# Reading an antibody interface on a bacterial DUF695 protein

The starting design is an antibody Fv set against a bacterial DUF695 domain-containing protein. Computation alone supplies the structures and decides whether a change helps, hurts or leaves binding alone; nothing here is measured.

Target: MSEKWNTLTSDNWTFCQYKSLKLKAFISLGGTPDQDIVYYVTCTDLEDKKDFFQTEYPELLHALEDINKRYGHWPLADLRAPDEEDAGCGSCSAH

Starting design: VH: EVQLVESGGGLVQPGGSLRLSCAASGFTFSTYNMSWVRQAPGKGLEWVSVIFTGGYTRYADSVKGRFTISRHNSKNTLYLQMNSLRAEDTAVYYCARVRTSLDVWGQGTTVTVSS VL: DIVMTQSPSFLSASVGDRVTITCRASQGVDDQFLAWYQQKPGKAPKLLIYAADRLESGVPSRFSGSGSGTEFTLTISSLQPEDFATYYCQQLSKRFAITFGQGTKLEIK

This is the structural model for those sequences.
Amino acid sequence: MSEKWNTLTSDNWTFCQYKSLKLKAFISLGGTPDQDIVYYVTCTDLEDKKDFFQTEYPELLHALEDINKRYGHWPLADLRAPDEEDAGCGSCSAH
Amino acid sequence: EVQLVESGGGLVQPGGSLRLSCAASGFTFSTYNMSWVRQAPGKGLEWVSVIFTGGYTRYADSVKGRFTISRHNSKNTLYLQMNSLRAEDTAVYYCARVRTSLDVWGQGTTVTVSS
Amino acid sequence: DIVMTQSPSFLSASVGDRVTITCRASQGVDDQFLAWYQQKPGKAPKLLIYAADRLESGVPSRFSGSGSGTEFTLTISSLQPEDFATYYCQQLSKRFAITFGQGTKLEIK
């Protein structure tokens, strides 16, 4: 269990997200119609009902720079922790 | 706990169709890419398809044009529609959650394509 | 497509041995997209190593990964009886094509 993460890095972006009171921000892989992979920076509500912001980057480094600049002041959550309150549909069980 | 449970496997004749489902629980389904991977009896793992959070899809050449991956985020369910089935499609089909790798797998559902 | 070739295809070793399995890619692979899986008979695969050298949560520390570019290794530092399994490497390419190595079956003497 990692407890030392403060910002998103190349080591943790797949299992950490920034969270505020009502919103979360994270990096994910995306695909384009041209079949190249990209990195999405997404900000959405905690229940995934509405995307507030999404930008794509061809390089992870650029996605990291953007998300840390925009959301780095939010607490960073480690989703690998075996915590039941964030698991399941609707984000209510272990994480 | 994070779980993926596949269903819909069975026996089907060549040229037939089958729809697989994968029920997800224990995580926020809509924020993850999802994939199907298959394993023919006694053989290794073969990637089949992926669907991204944005809805784009990718397929292995061996199934392109015959299989369709889809998802229903409000039902936490991933699907694989398999048409024009062939004997070589016989396999255990696994549902998997994608980060940069396949970090959570279901236990699989068996598809047998036989005359 | 990137072809992943594992060696050896079959390995027999004793408890306590150090075991190394190699995966070679036909083209350069971004190591953040290189993974290793363990599969026991009748079970689904289980992620061991992601990003070439990062240990997945809950995986024993005797497992490690290394490598970059076209050559990657999975090492078990002190083989245990429960490590009998087939091991697969996997890459995800820039074009989001996922390929697995053919597998390495590890048998305990």

Numbering runs sequentially along each chain. VH F52, Y56 and R58 lie along the target's G30–Q35 stretch, while VL F33, L92 and F96 gather around target I37. VH T28 and T31 reach target D48 and F26, and VH R99 and T100 meet target T14. VL R54 forms a salt bridge with target D11.

## The first loops and CDR-L3

What do VH G26→L and S30→K do in CDR-H1?

Prediction: the pair is neutral. VH K30 bonds to the backbone of target D48, which serine only grazed, and pairs with target D51. Position 26 stays out of steady contact. An exposed salt bridge may earn little in competition with water, and the start remains the running best.

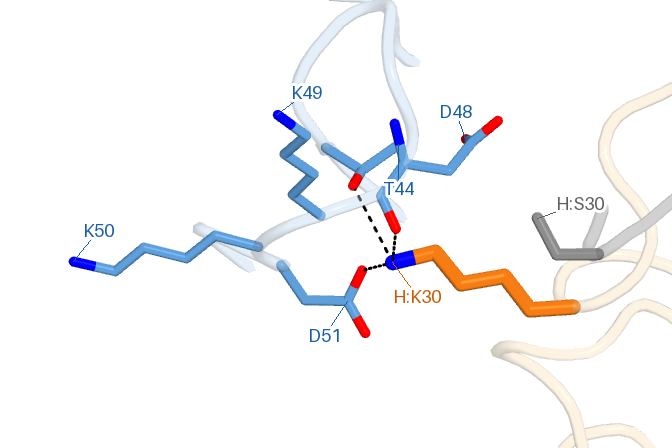
VH S30→K near target D48 and D51, with the old side chain gray, the new one orange and target residues blue. In every panel, a dashed line is a polar contact in that particular model; the discussion ignores those that don't recur across predictions.

How does the design take VL F33→Y with S93→A?

Prediction: it ranks worse. VL F33 rested against target L29 and I37, and S93 brushed I37. The variant cannot be placed reliably, so a poor fit for the added hydroxyl is only a guess.

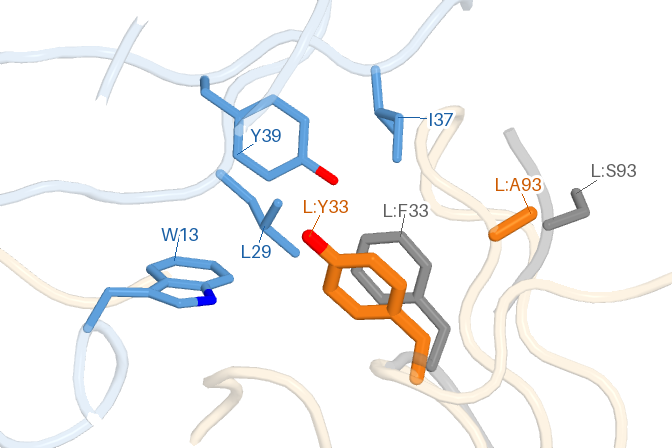
VL F33→Y and S93→A, overlaid on the earlier pose, with target W13, L29, I37 and Y39.

What about VH N33→V and VL R95→K?

Prediction: computed binding goes up, making this the running best. The pose shifts, and VL K95 bonds to the backbone of target D34 and forms a salt bridge with D36, where arginine made only glancing contact. That may outweigh VH V33 giving up asparagine's bond to the target L29 backbone.

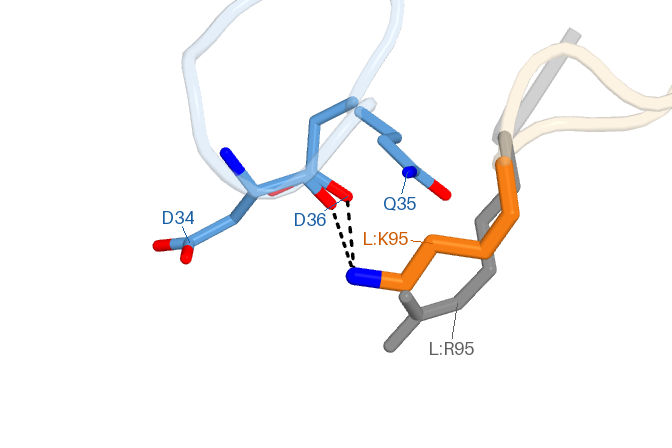
VL R95→K beside target D34, Q35 and D36.

## CDR-H2 and its neighbours

What follows from VH F52→Y and VL K95→H?

Prediction: a loss. Either ring at VH 52 covers target G30 and G31. VL H95 bonds to the target Q35 backbone but loses the links to D34 and D36, so a shorter, mostly uncharged side chain may suit this acidic turn less well.

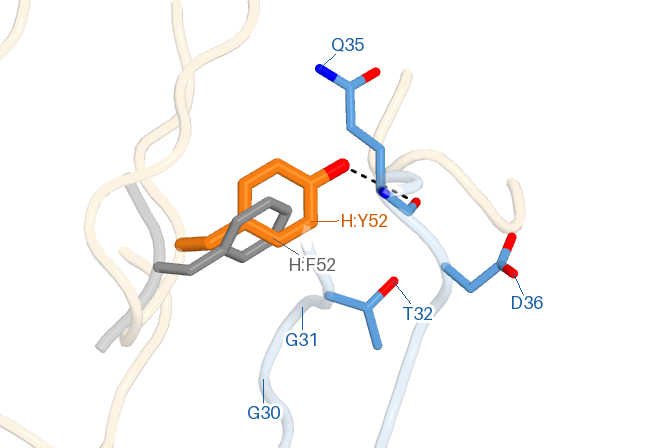
VH F52→Y by target G30, G31 and T32.

What happens with VH R58→Y and R99→I?

Prediction: the design is superior by the score and becomes the running best. VH Y58 stays against target Q35 but trades a hydrogen bond there for one to the T32 backbone. VH I99 keeps contact with target T14 without arginine's hydrogen bond. As the pose shifts, VH F52 reaches target L29 and VL F96 pairs backbones with Q35. A closer overall fit plausibly explains the gain.

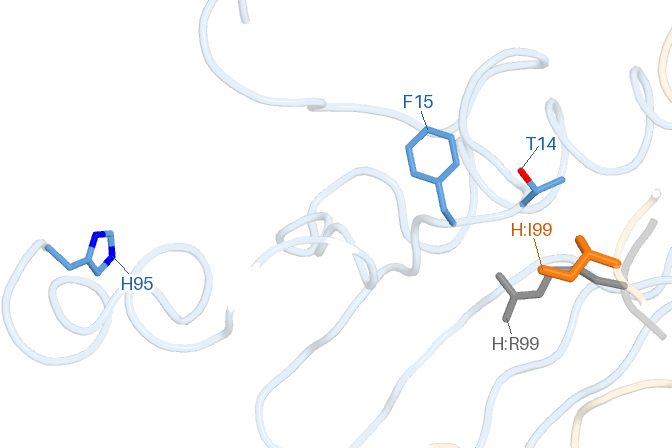
VH R99→I next to target T14 and F15.

And VH T31→S together with V33→N?

Prediction: another gain, and both changes are carried forward. Like threonine, VH S31 touches target F26, but it adds hydrogen bonds to K24 and D48. The restored VH N33 bonds to the target L29 backbone again, and VH S30 now bonds to D48. Both new side chains find polar partners, so neither can take sole credit.

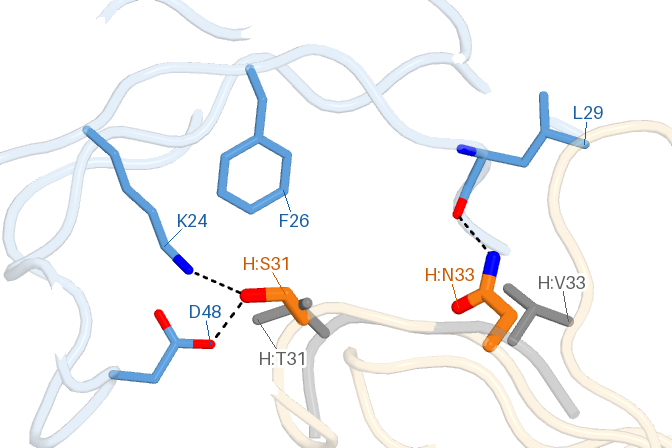
VH T31→S and V33→N with target K24, F26, L29 and D48.

Where do VH Y58→T and the framework change VL Y50→S lead?

Prediction: the design ranks far worse. VH T58 keeps target Q35 but loses G31 and the T32 backbone bond, probably for lack of reach. VL S50 gives up faint contacts with target T14, F15 and R80, and the VL R54 salt bridge to target D11 also goes.

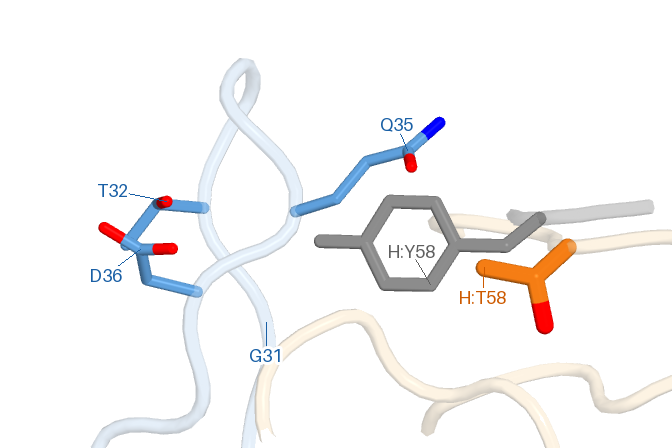
VH Y58→T by target G31, T32 and Q35.

## Around target L29 and D48

How do VH Y32→M and VL F33→L compare with the running best?

Prediction: about level. VH 32 loses only a faint touch on target L79. VL L33 leaves target L29 and grazes I37 and Y39. Some CDR-H1 contacts lapse while VL Q32 reaches target L60, so the differences may cancel.

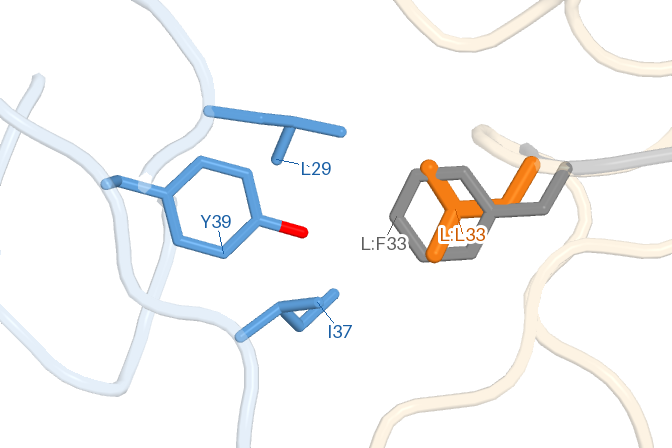
VL F33→L among target L29, I37 and Y39.

What is the effect of VH S30→N and T53→Y?

Prediction: computed binding holds steady. VH N30 still bonds to target D48, now at its backbone. Where threonine skimmed target Y40, VH Y53 meets T42 and bonds to D51. VH S31 loses its bond to target K24, perhaps offsetting this, and the changes are not kept.

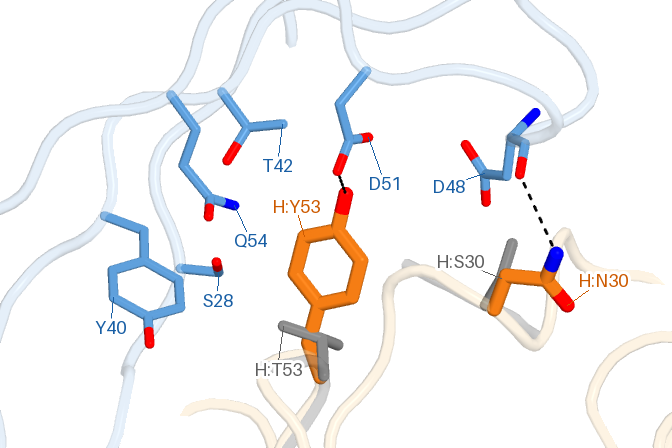
VH T53→Y and S30→N near target T42, D48 and D51.

What comes of VH Y58→R with VL L92→I?

Prediction: a large loss. Like threonine, VH R58 keeps target Q35 but loses G31 and the T32 bond. Arginine is long, so the flat ring seems to matter beyond reach alone. VL I92 loses light contact with target L29 and I37, and several CDR-H1 hydrogen bonds disappear.

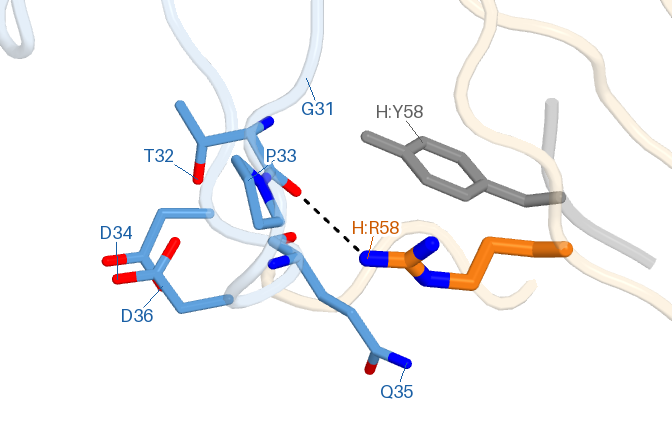
VH Y58→R along the target's G31–D36 stretch.

How do VH I99→M and VL F33→W fare?

Prediction: computed binding goes down sharply. VH M99 adds target W13 to its T14 contact, while VL W33 moves from target L29 to I37. VL Q32 loses its bond to target W13. The bulky indole may disturb its neighbour, though methionine could share the blame.

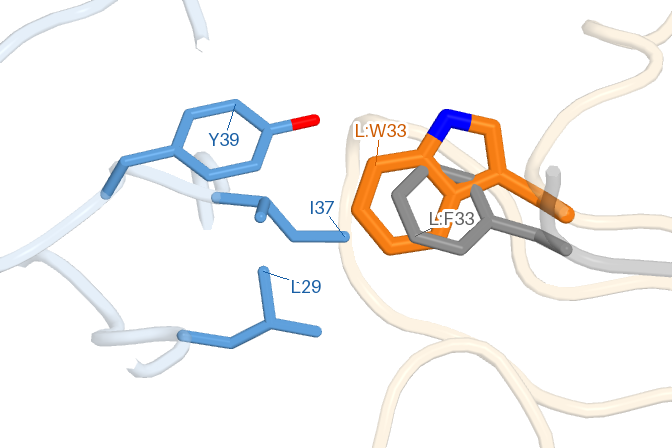
VL F33→W with target L29, I37 and Y39.

What if VH S31→T accompanies Y58→R?

Prediction: the design is far inferior by the score. VH T31 keeps target F26 but loses the K24 and D48 bonds. VH R58 again holds only target Q35, and VH F52 and Y56 lose part of their footing. With arginine present, threonine's own cost is unclear.

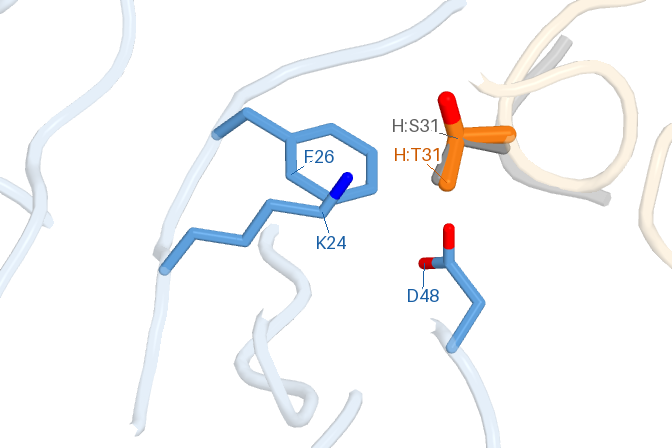
VH S31→T beside target K24, F26 and D48.

## The target's G30–I37 stretch and its flanks

What do VH Y56→G and VL K95→D bring?

Prediction: the pair is strongly deleterious. No dependable pose emerges, so the explanation rests on the old contacts. Glycine removes the VH ring covering target G31, T32 and P33, and aspartate would put negative charge near target D34 and D36. Either could be costly.

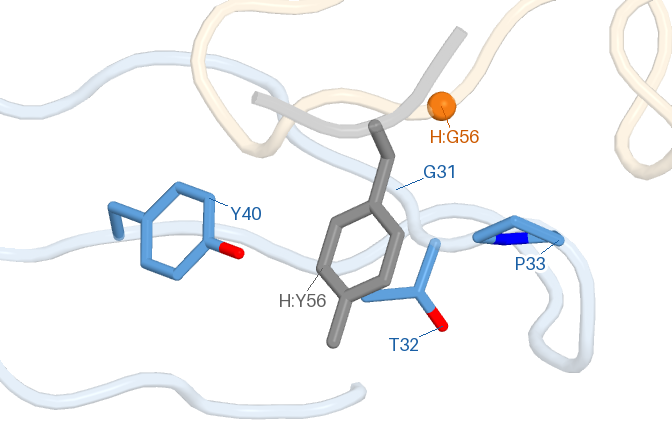
VH Y56→G by target G31, T32 and P33.

What about VH T53→E with VL F96→L?

Prediction: computed binding falls a long way. VH E53 gains a bond to target S28, but CDR-H1 loses bonds to K24 and D48, perhaps because the new charge is unwelcome near target acids. VL L96 touches target Q35, D36 and I37, yet lacks the backbone bonds to Q35 seen with phenylalanine.

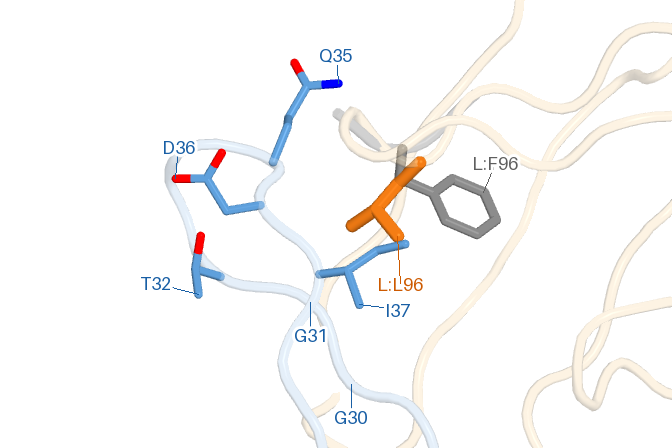
VL F96→L against target Q35, D36 and I37.

What do VH Y56→F and VL L92→I amount to?

Prediction: the ranking is essentially unchanged, and neither is kept. VH F56 covers target G31, T32 and P33 as tyrosine did, suggesting the hydroxyl is dispensable. VL I92 still brushes target I37. Its tolerance here points to VH R58 as the likelier cause of their earlier joint loss.

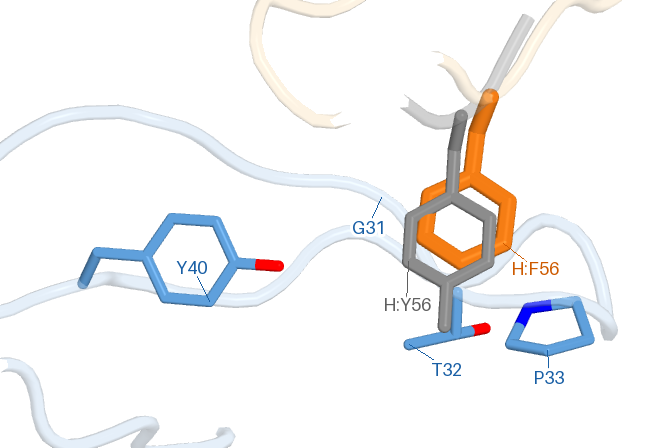
VH Y56→F over target G31, T32 and P33.

How does the interface respond to VL F33→M and Y50→R?

Prediction: neither gain nor loss. VL M33 keeps target L29 and adds Y39, as a flexible hydrophobe can. VL R50 firms up a faint contact with target F15 but brings a like charge near R80, possibly cancelling any benefit.

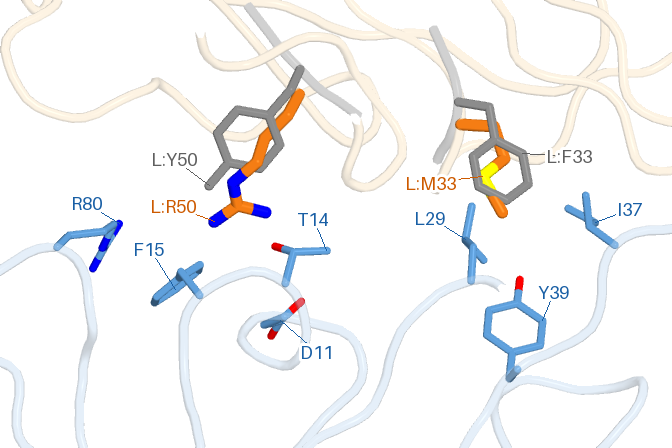
VL Y50→R and F33→M with target F15, L29, Y39 and R80.

## What this target wants

The best design overall carries VH T31→S, R58→Y and R99→I with VL R95→K. It ranks far better than the start, and its interface is modelled with confidence.

Final design: VH: EVQLVESGGGLVQPGGSLRLSCAASGFTFSSYNMSWVRQAPGKGLEWVSVIFTGGYTYYADSVKGRFTISRHNSKNTLYLQMNSLRAEDTAVYYCARVITSLDVWGQGTTVTVSS VL: DIVMTQSPSFLSASVGDRVTITCRASQGVDDQFLAWYQQKPGKAPKLLIYAADRLESGVPSRFSGSGSGTEFTLTISSLQPEDFATYYCQQLSKKFAITFGQGTKLEIK

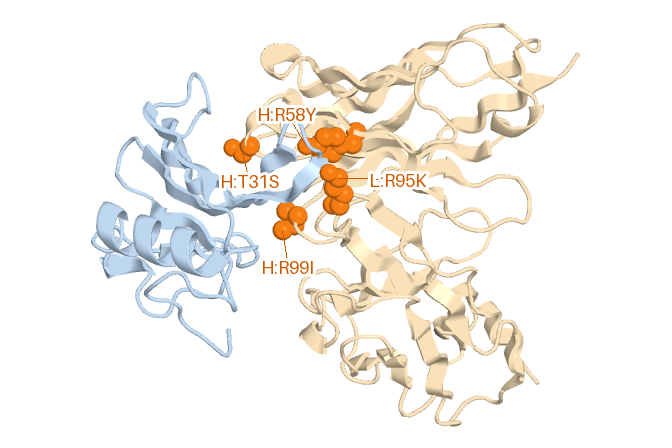
The final complex, target pale blue and binder pale orange, with side chains that differ from the start as orange spheres.

Because changes come in pairs, individual preferences are inferences. The predictions favor aromatic rings at VH 52, 56 and 58 along target L29–Q35, especially tyrosine at 58. They favor lysine at VL 95 by the acidic turn, and phenylalanine at VL 96, where VL 94 and 96 pair backbones with target I37 and Q35.

Small polar residues suit CDR-H1, with VH S31 by target K24 and D48 and VH N33 by L29, although the K24 bond can lapse without a predicted penalty. Isoleucine fits VH 99 against target T14, and VL 33 accepts phenylalanine, leucine or methionine.

The predictions argue against arginine or threonine at VH 58 and, less firmly, glycine at VH 56, tyrosine or tryptophan at VL 33, leucine at VL 96, histidine at VL 95, and acids at VH 53 or VL 95. Extra contacts at the rim do not by themselves raise computed binding.